# Substitutions in a minibinder against the UPF0201 protein DRO33_05315

The target was the UPF0201 protein DRO33_05315 from unclassified Candidatus Bathyarchaeota.

Target sequence: MGRARKGGALREVEDLVATPVNPTEDPDKVRRAVENVLFGAEYELRSAGVGQVLVARARGLDALSKLRALIRMERISDAFRAALMSGVEGDRIVFYLNKQAAYVRHLSLSEPSGESPLGPIRFEVRCDDPKALIDWLAPRTV

Starting binder sequence: SRIERLMREFLRLAREYNRERAREGGGSERMRRKKRLIKEIERLSAKYIFGEEDERILDEIERLIRELRR

Backbone model:
């Protein structure tokens, strides 16, 4: 079954998402920013120095459905694809989103170094076939 | 809402800056000025969104957006 073969390869998708929650920030609002780009996650708030880190874990392609929809709606598939490809590290894809943009349901890619003053949302997406996942998430528009 | 409108305009300008930087690099004084404005708008927007919703912060964001547009 064609869908089962492709779906099977991408059924082992695991998402680890992390973003700082600084002392001046409302953790519920930070969680809402992550919820706008990640579906069905389990959340944990961990202490980290003087602040906290919000950690979100999700499985499957459905977890990335909100992100995929935003990439399509904002017509940034080619630019987002390039960022995803550059973030491939073995069996995982690492990329960063601007936290404020996510809160207002828009996508803005952030620098890997976390140049945002309050830190970005870091995605680590693990799967057996990163290129197939990228093709699904941010297809070429030509 | 006012913050959503301001963020949409800001993100449009930030994308334009990224395209300009890709074409010509970020070394010119004009590009360094734009980068500083973008960083400050990011800081203030995070302060408003994730902290206290002080209307004076929105006034400052709007002023900085006008400067970035120039």
């Amino acid at each position: 079954m064609g869908r089962a073969r492709k779906g099977g390869a991408l059924r082992e998708v695991e998402d680890l998402v992390a973003t700082p929650v600084n002392p001046t920030e409302d953790p519920d609002k930070v969680r809402r920013a992550v919820e706008n780009v990640l579906f069905g996650a389990e959340y944990e708030l961990r202490s980290a120095g003087v602040g906290q880190v919000l950690v979100a874990r999700a499985r499957g392609l459905d977890a990335l459905s909100k992100l995929r929809a935003l990439i399509r709606m904002e017509r940034i598939s080619d630019a987002f694809r390039a960022a995803l490809m550059s973030g491939v590290e073995g069996d995982r894809i690492v990329f960063y989103l601007n936290k404020q943009a996510a809160y207002v349901r828009h996508l803005s890619l952030s620098e890997p170094s976390g140049e945002s003053p309050l830190g970005p949302i870091r995605f680590e997406v693990r799967c057996d076939d990163p290129k197939a996942l990228i093709d699904w998430l941010a297809p070429r528009t030509v | 809402s006012r913050i959503e409108r301001l963020m949409r305009e800001f993100l449009r300008l930030a994308r334009e800056y990224n395209r300009e930087r890709a074409r010509e690099g970020g070394g010119s004084e004009r590009m360094r000025r734009k980068k500083r404005l973008i960083k400050e708008i990011e800081r203030l927007s995070a302060k408003y969104i994730f902290g206290e919703e002080d209307e004076r912060i929105l006034d400052e964001i709007e002023r900085l957006i006008r400067e970035l547009r120039r």

All structures and outcomes described here were predicted by computation, and none was verified by measurement.

(1) The first variant carried R43Y in the binder's second helix, where R43 had no persistent contact with the target. Predicted affinity was essentially unchanged, and the starting design remained the parent sequence. The tyrosine rested against target P117, but this contact alone apparently added little.

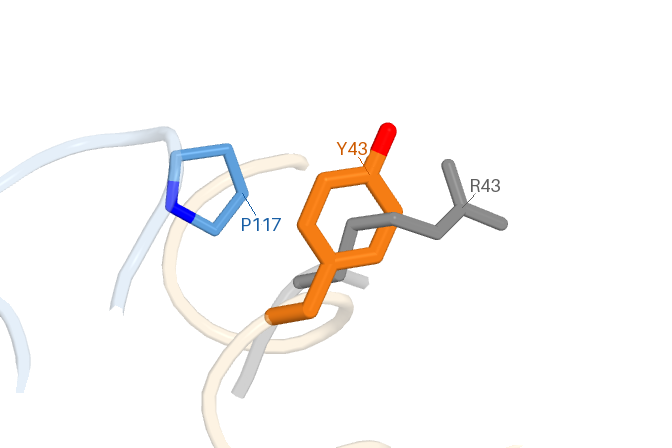
R43Y is shown beside target P117, with the old side chain in gray, the new one in orange and the target residue in blue. Here and below, any dashes link polar atoms that lie close in one sampled model; a bond that most other predictions lack is treated as absent in the text.

(2) K39F replaced a lysine of the second helix that lay against target E115. The substitution was predicted to be tolerated, without benefit, and was not kept. The phenylalanine found no lasting partner, which suggested that the lost lysine contact had been worth little.

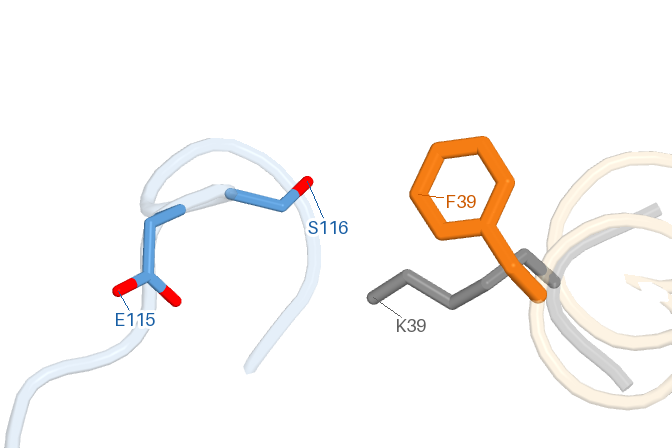
K39F is shown with target E115 and S116.

(3) F50L altered a residue near the end of the second helix. Binder F50 nestled among target E25, K29, V30, A33, K99, Q100 and Y103, and its backbone formed a hydrogen bond with that of target D26. The modelled interaction got weaker, so F50 was retained. The variant could not be placed reliably on the target, leaving its contacts unknown. Leucine probably filled this site less completely than the larger, flat aromatic ring.

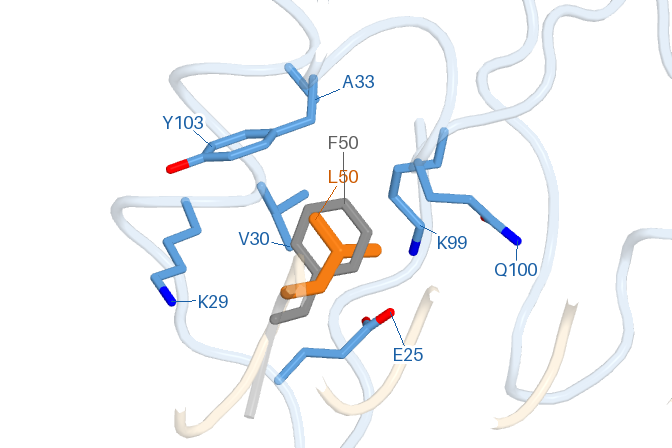
F50L is shown with target E25, K29, V30, A33, K99, Q100 and Y103.

(4) E42Y replaced a glutamate of the second helix whose only contact was a backbone hydrogen bond to target Q100. Predicted affinity increased greatly, and this variant became the parent sequence. The tyrosine preserved that bond, lay against target N98 and E115, and formed a hydrogen bond with target S108. The gain plausibly came from these contacts together with the removal of a negative charge near the acidic E115.

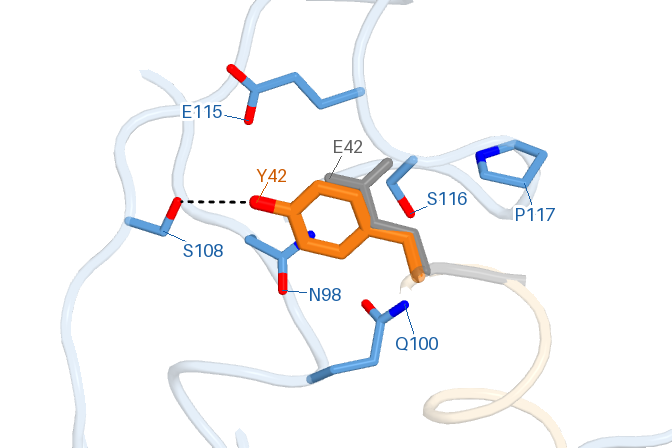
E42Y is shown with target N98, Q100, S108, E115, S116 and P117.

(5) The next variant combined Y42N and R43Y. Binder Y42 had engaged target N98, Q100, S108 and E115, whereas R43 had no regular partner. The predicted effect was strongly positive, and both substitutions were carried forward. N42 kept the backbone bond and added hydrogen bonds to target N98 and Q100, while Y43 leaned on target P117 and L118. The contacts of position 42 with target S108 and E115 were lost, as was the packing of binder S45 against target Q100. A small amide that both donates and accepts hydrogen bonds probably suited the target's amides, and a ring its nonpolar loop residues. R43Y alone had made no difference beside E42, but it might have done so beside N42, so the credit could not be divided.

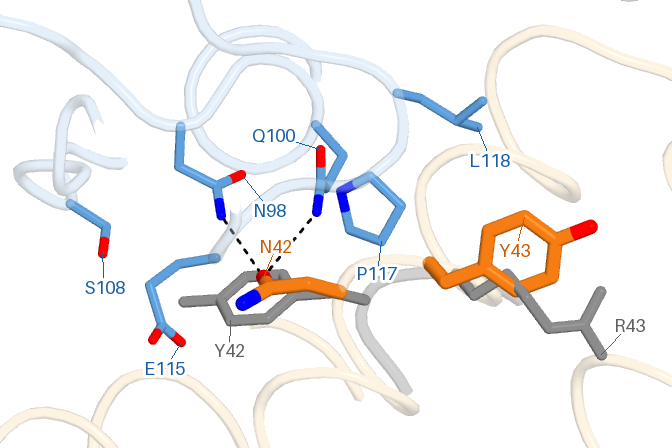
Y42N and R43Y are shown with target N98, Q100, S108, E115, P117 and L118.

(6) K39R exchanged one basic residue for another at a position where the lysine now only grazed target G114, E115 and P117. The modelled interaction got stronger, and R39 entered the parent sequence. The arginine formed a hydrogen bond with the backbone of G114 and lay against P117, and binder N42 gained a contact with target S116. With the charge unchanged, the likely advantage was the longer reach and flat, hydrogen-bonding end of arginine.

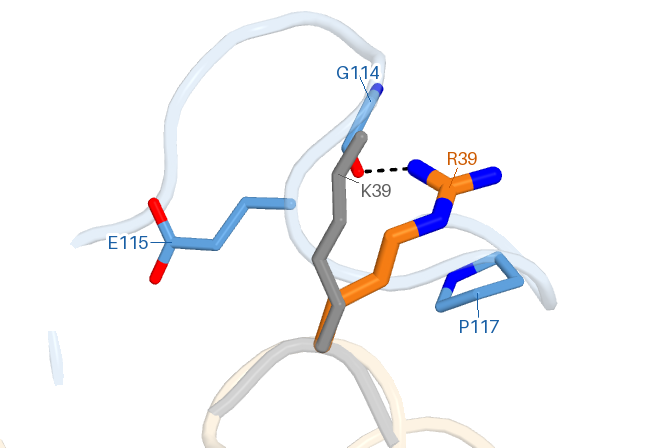
K39R is shown with target G114, E115 and P117.

(7) N42L put a nonpolar side chain of similar size in place of the asparagine, which formed hydrogen bonds with target N98, Q100 and the backbone of E115 and touched S116. Predicted affinity decreased sharply, and N42 was retained. Leucine kept only the backbone bond to Q100 and a contact with E115. Binder M7 also lost target A101, and binder R39 lost target P117. The site appeared to need side-chain hydrogen bonds, which leucine cannot form.

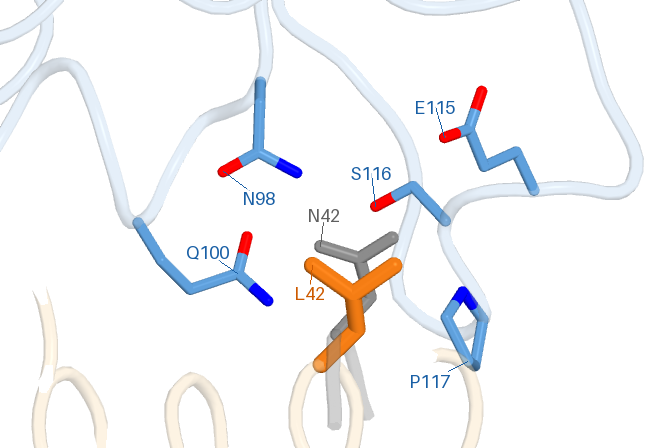
N42L is shown with target N98, Q100, E115, S116 and P117.

(8) R8S, in the first helix, was paired with I49V in the second. Binder R8 had rested on target H106, while I49 touched target Q100 and Y103 and made a backbone hydrogen bond to target K29. The pair was predicted to be damaging and was not adopted. V49 preserved the isoleucine's contacts, but S8 scarcely reached H106, and binder N42 lost its contact with target S116. This pointed toward the shortening at position 8, although the variant could not separate the two substitutions.

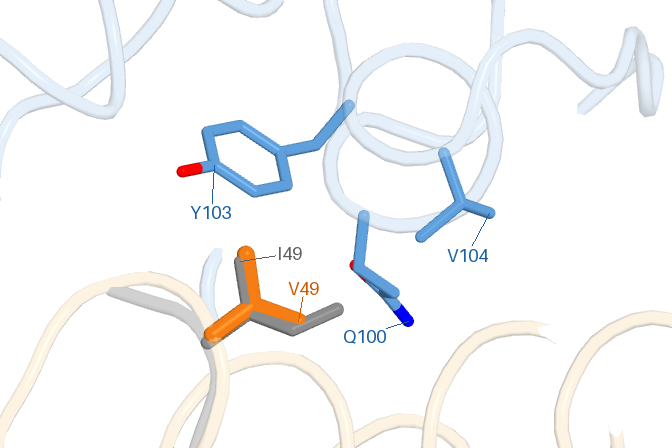
I49V is shown with target Q100, Y103 and V104.

(9) A14K placed a long, basic side chain on the first helix, where alanine had made no sustained contact. It was predicted to be advantageous and joined the parent sequence. The lysine formed a salt bridge with target E115 and hydrogen bonds with target S108 and the backbone of L109. Meanwhile, binder R15 lost its salt bridge with target E74 and its hydrogen bond to the backbone of target L107. A positive group reaching into this polar, acidic loop seemingly outweighed those losses.

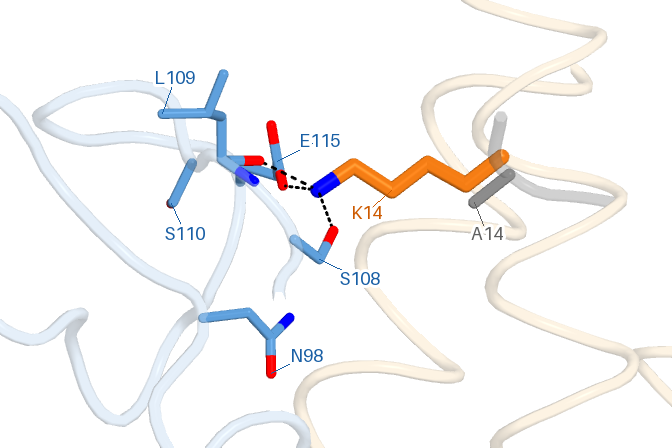
A14K is shown with target N98, S108, L109, S110 and E115.

(10) N42E restored the starting glutamate in place of the asparagine that engaged target N98, Q100, E115 and S116. The modelled interaction got much weaker, and the parent sequence stood. Glutamate still formed hydrogen bonds with N98 and Q100, but it brought its negative charge close to E115. Binder R8 also lost target H106, and binder K14 lost its bond to target L109. Charge repulsion was the likely cause, implying that hydrogen bonding alone was insufficient here.

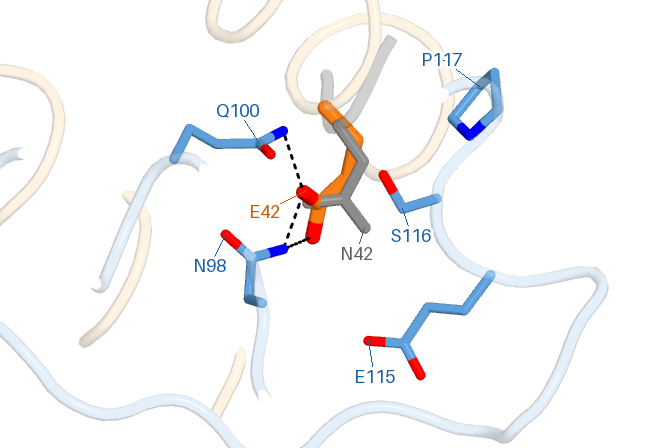
N42E is shown with target N98, Q100, E115, S116 and P117.

(11) E53Q neutralized a binder loop residue that formed a salt bridge with target K29. The predicted effect was neutral, and E53 stayed. Glutamine made only a marginal contact with K29, so the bridge seemed dispensable, as is common for charge pairs that must compete with water.

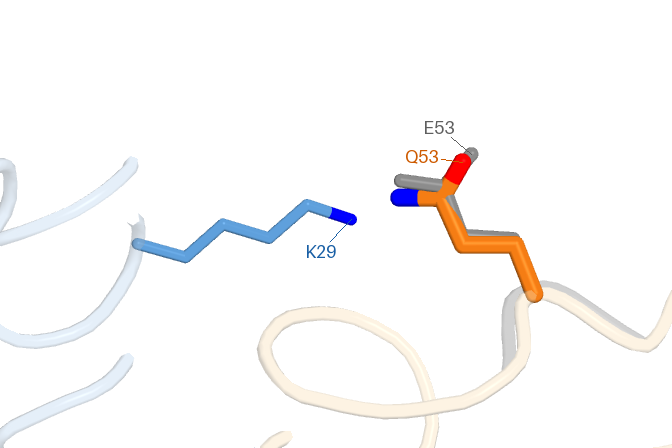
E53Q is shown with target K29.

(12) R39Y replaced the arginine that bonded to the backbone of target G114 and lay against P117. Predicted affinity stayed about level, and R39 was kept. Tyrosine lacked that hydrogen bond but lay along target G114, E115 and P117. Its broad packing may have compensated, suggesting that engagement of this loop mattered more than positive charge.

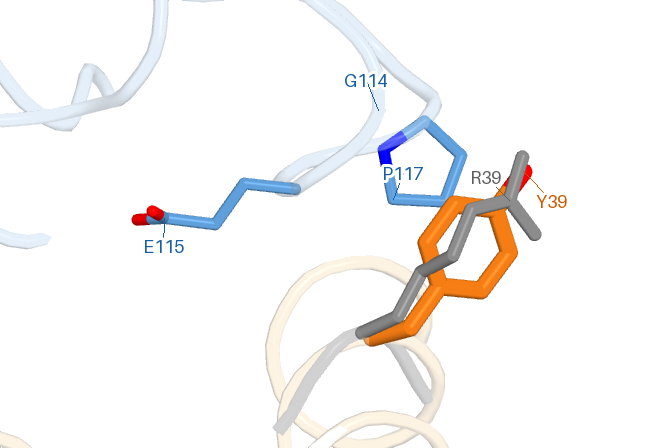
R39Y is shown with target G114, E115 and P117.

(13) I49V was next made alone, shortening the residue that touched target Q100 and Y103 and bonded through its backbone to target K29. The modelled interaction was about as strong as before, and the parent sequence was unchanged. Valine maintained these contacts, and binder L11 gained one with target S108. Isoleucine's extra carbon thus appeared unnecessary, making R8S the likelier cause of the decline in variant 8, although the parent sequence had since acquired K14.

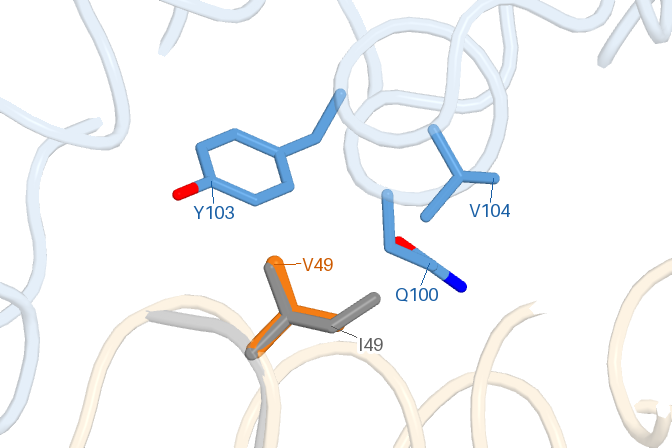
I49V is shown with target Q100, Y103 and V104.

(14) R21V and Y43F were introduced together. Binder R21, in the first helix, had formed a salt bridge with target E111, and Y43 had rested on target P117 and L118. The combination was predicted to be tolerated but brought no gain and was not kept. V21 had no stable contact, while F43 retained the tyrosine's partners. Unless opposing effects cancelled, neither the salt bridge nor the tyrosine hydroxyl contributed much.

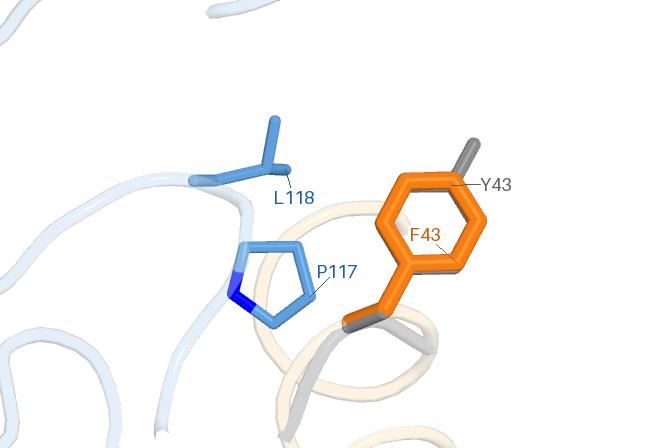
Y43F is shown with target P117 and L118.

(15) N42Y and Y43R returned both positions to their identities in variant 4. Binder N42 had contacted target N98, Q100, E115 and S116, and Y43 target P117 and L118. The predicted effect was strongly negative, and neither substitution was adopted. Y42 touched target N98, E115 and S116 and formed a hydrogen bond with E115, but lacked the side-chain bonds to N98 and Q100. R43 reached P117 but not L118. Binder S45 regained packing against target Q100, whereas binder M7 lost target A101 and binder K14 lost its bond to target S108. As in variant 5, the amide and adjacent ring appeared to fit better as a pair, with their separate shares unresolved.

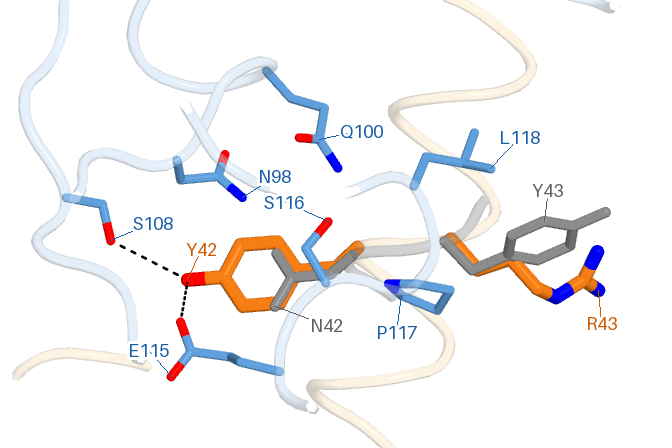
N42Y and Y43R are shown with target N98, Q100, S108, E115, S116, P117 and L118.

(16) R21K was combined with N42L, altering both the binder's salt bridge to target E111 and its hydrogen bonds to target N98, Q100 and E115. Predicted affinity decreased, and the parent sequence was retained. K21 only brushed E111, while L42 kept the backbone bond to Q100 and touched target E115 and S116. Given variants 7 and 14, the missing asparagine hydrogen bonds were the probable cause. The contacts did not clearly explain why the decline was smaller than in variant 7.

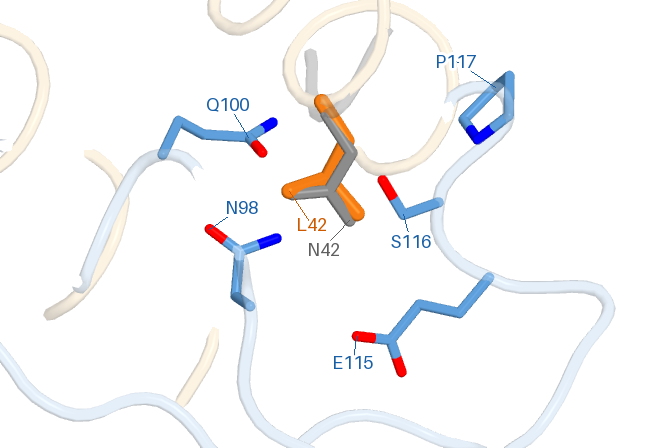
N42L is shown with target N98, Q100, E115, S116 and P117.

The best design overall was variant 9, which differed from the start by A14K, K39R, E42N and R43Y. Its predicted affinity was far higher than that of the starting design, and its interface was modelled with confidence.

Final binder sequence: SRIERLMREFLRLKREYNRERAREGGGSERMRRKKRLIREINYLSAKYIFGEEDERILDEIERLIRELRR

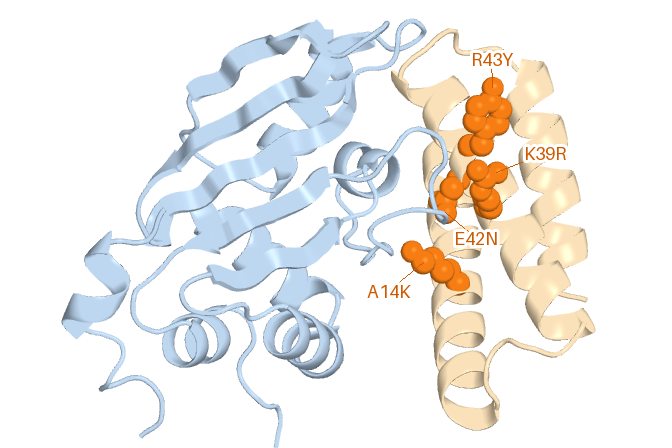
The whole final complex is shown with the target in pale blue, the binder in pale orange and the side chains that differ from the start as orange spheres.

Taken together, the predictions favored an interface built around binder positions 42 and 50. At 42 they favored asparagine, a small, neutral amide able to bond with target N98, Q100 and the backbone of E115. At 50 they favored phenylalanine, set between the target helices bearing K29 and Y103. The target loop from S108 to L118 was best met by lysine at binder position 14, arginine or tyrosine at 39 and, in company with N42, an aromatic ring at 43. Binder R8 was probably worth keeping against target H106, while position 49 accepted isoleucine or valine, and the salt bridges from positions 21 and 53 seemed to matter little. The predictions disfavored an acidic or purely nonpolar side chain at 42, tyrosine at 42 with arginine at 43 in place of the final pair, leucine at 50 and, less certainly, serine at 8.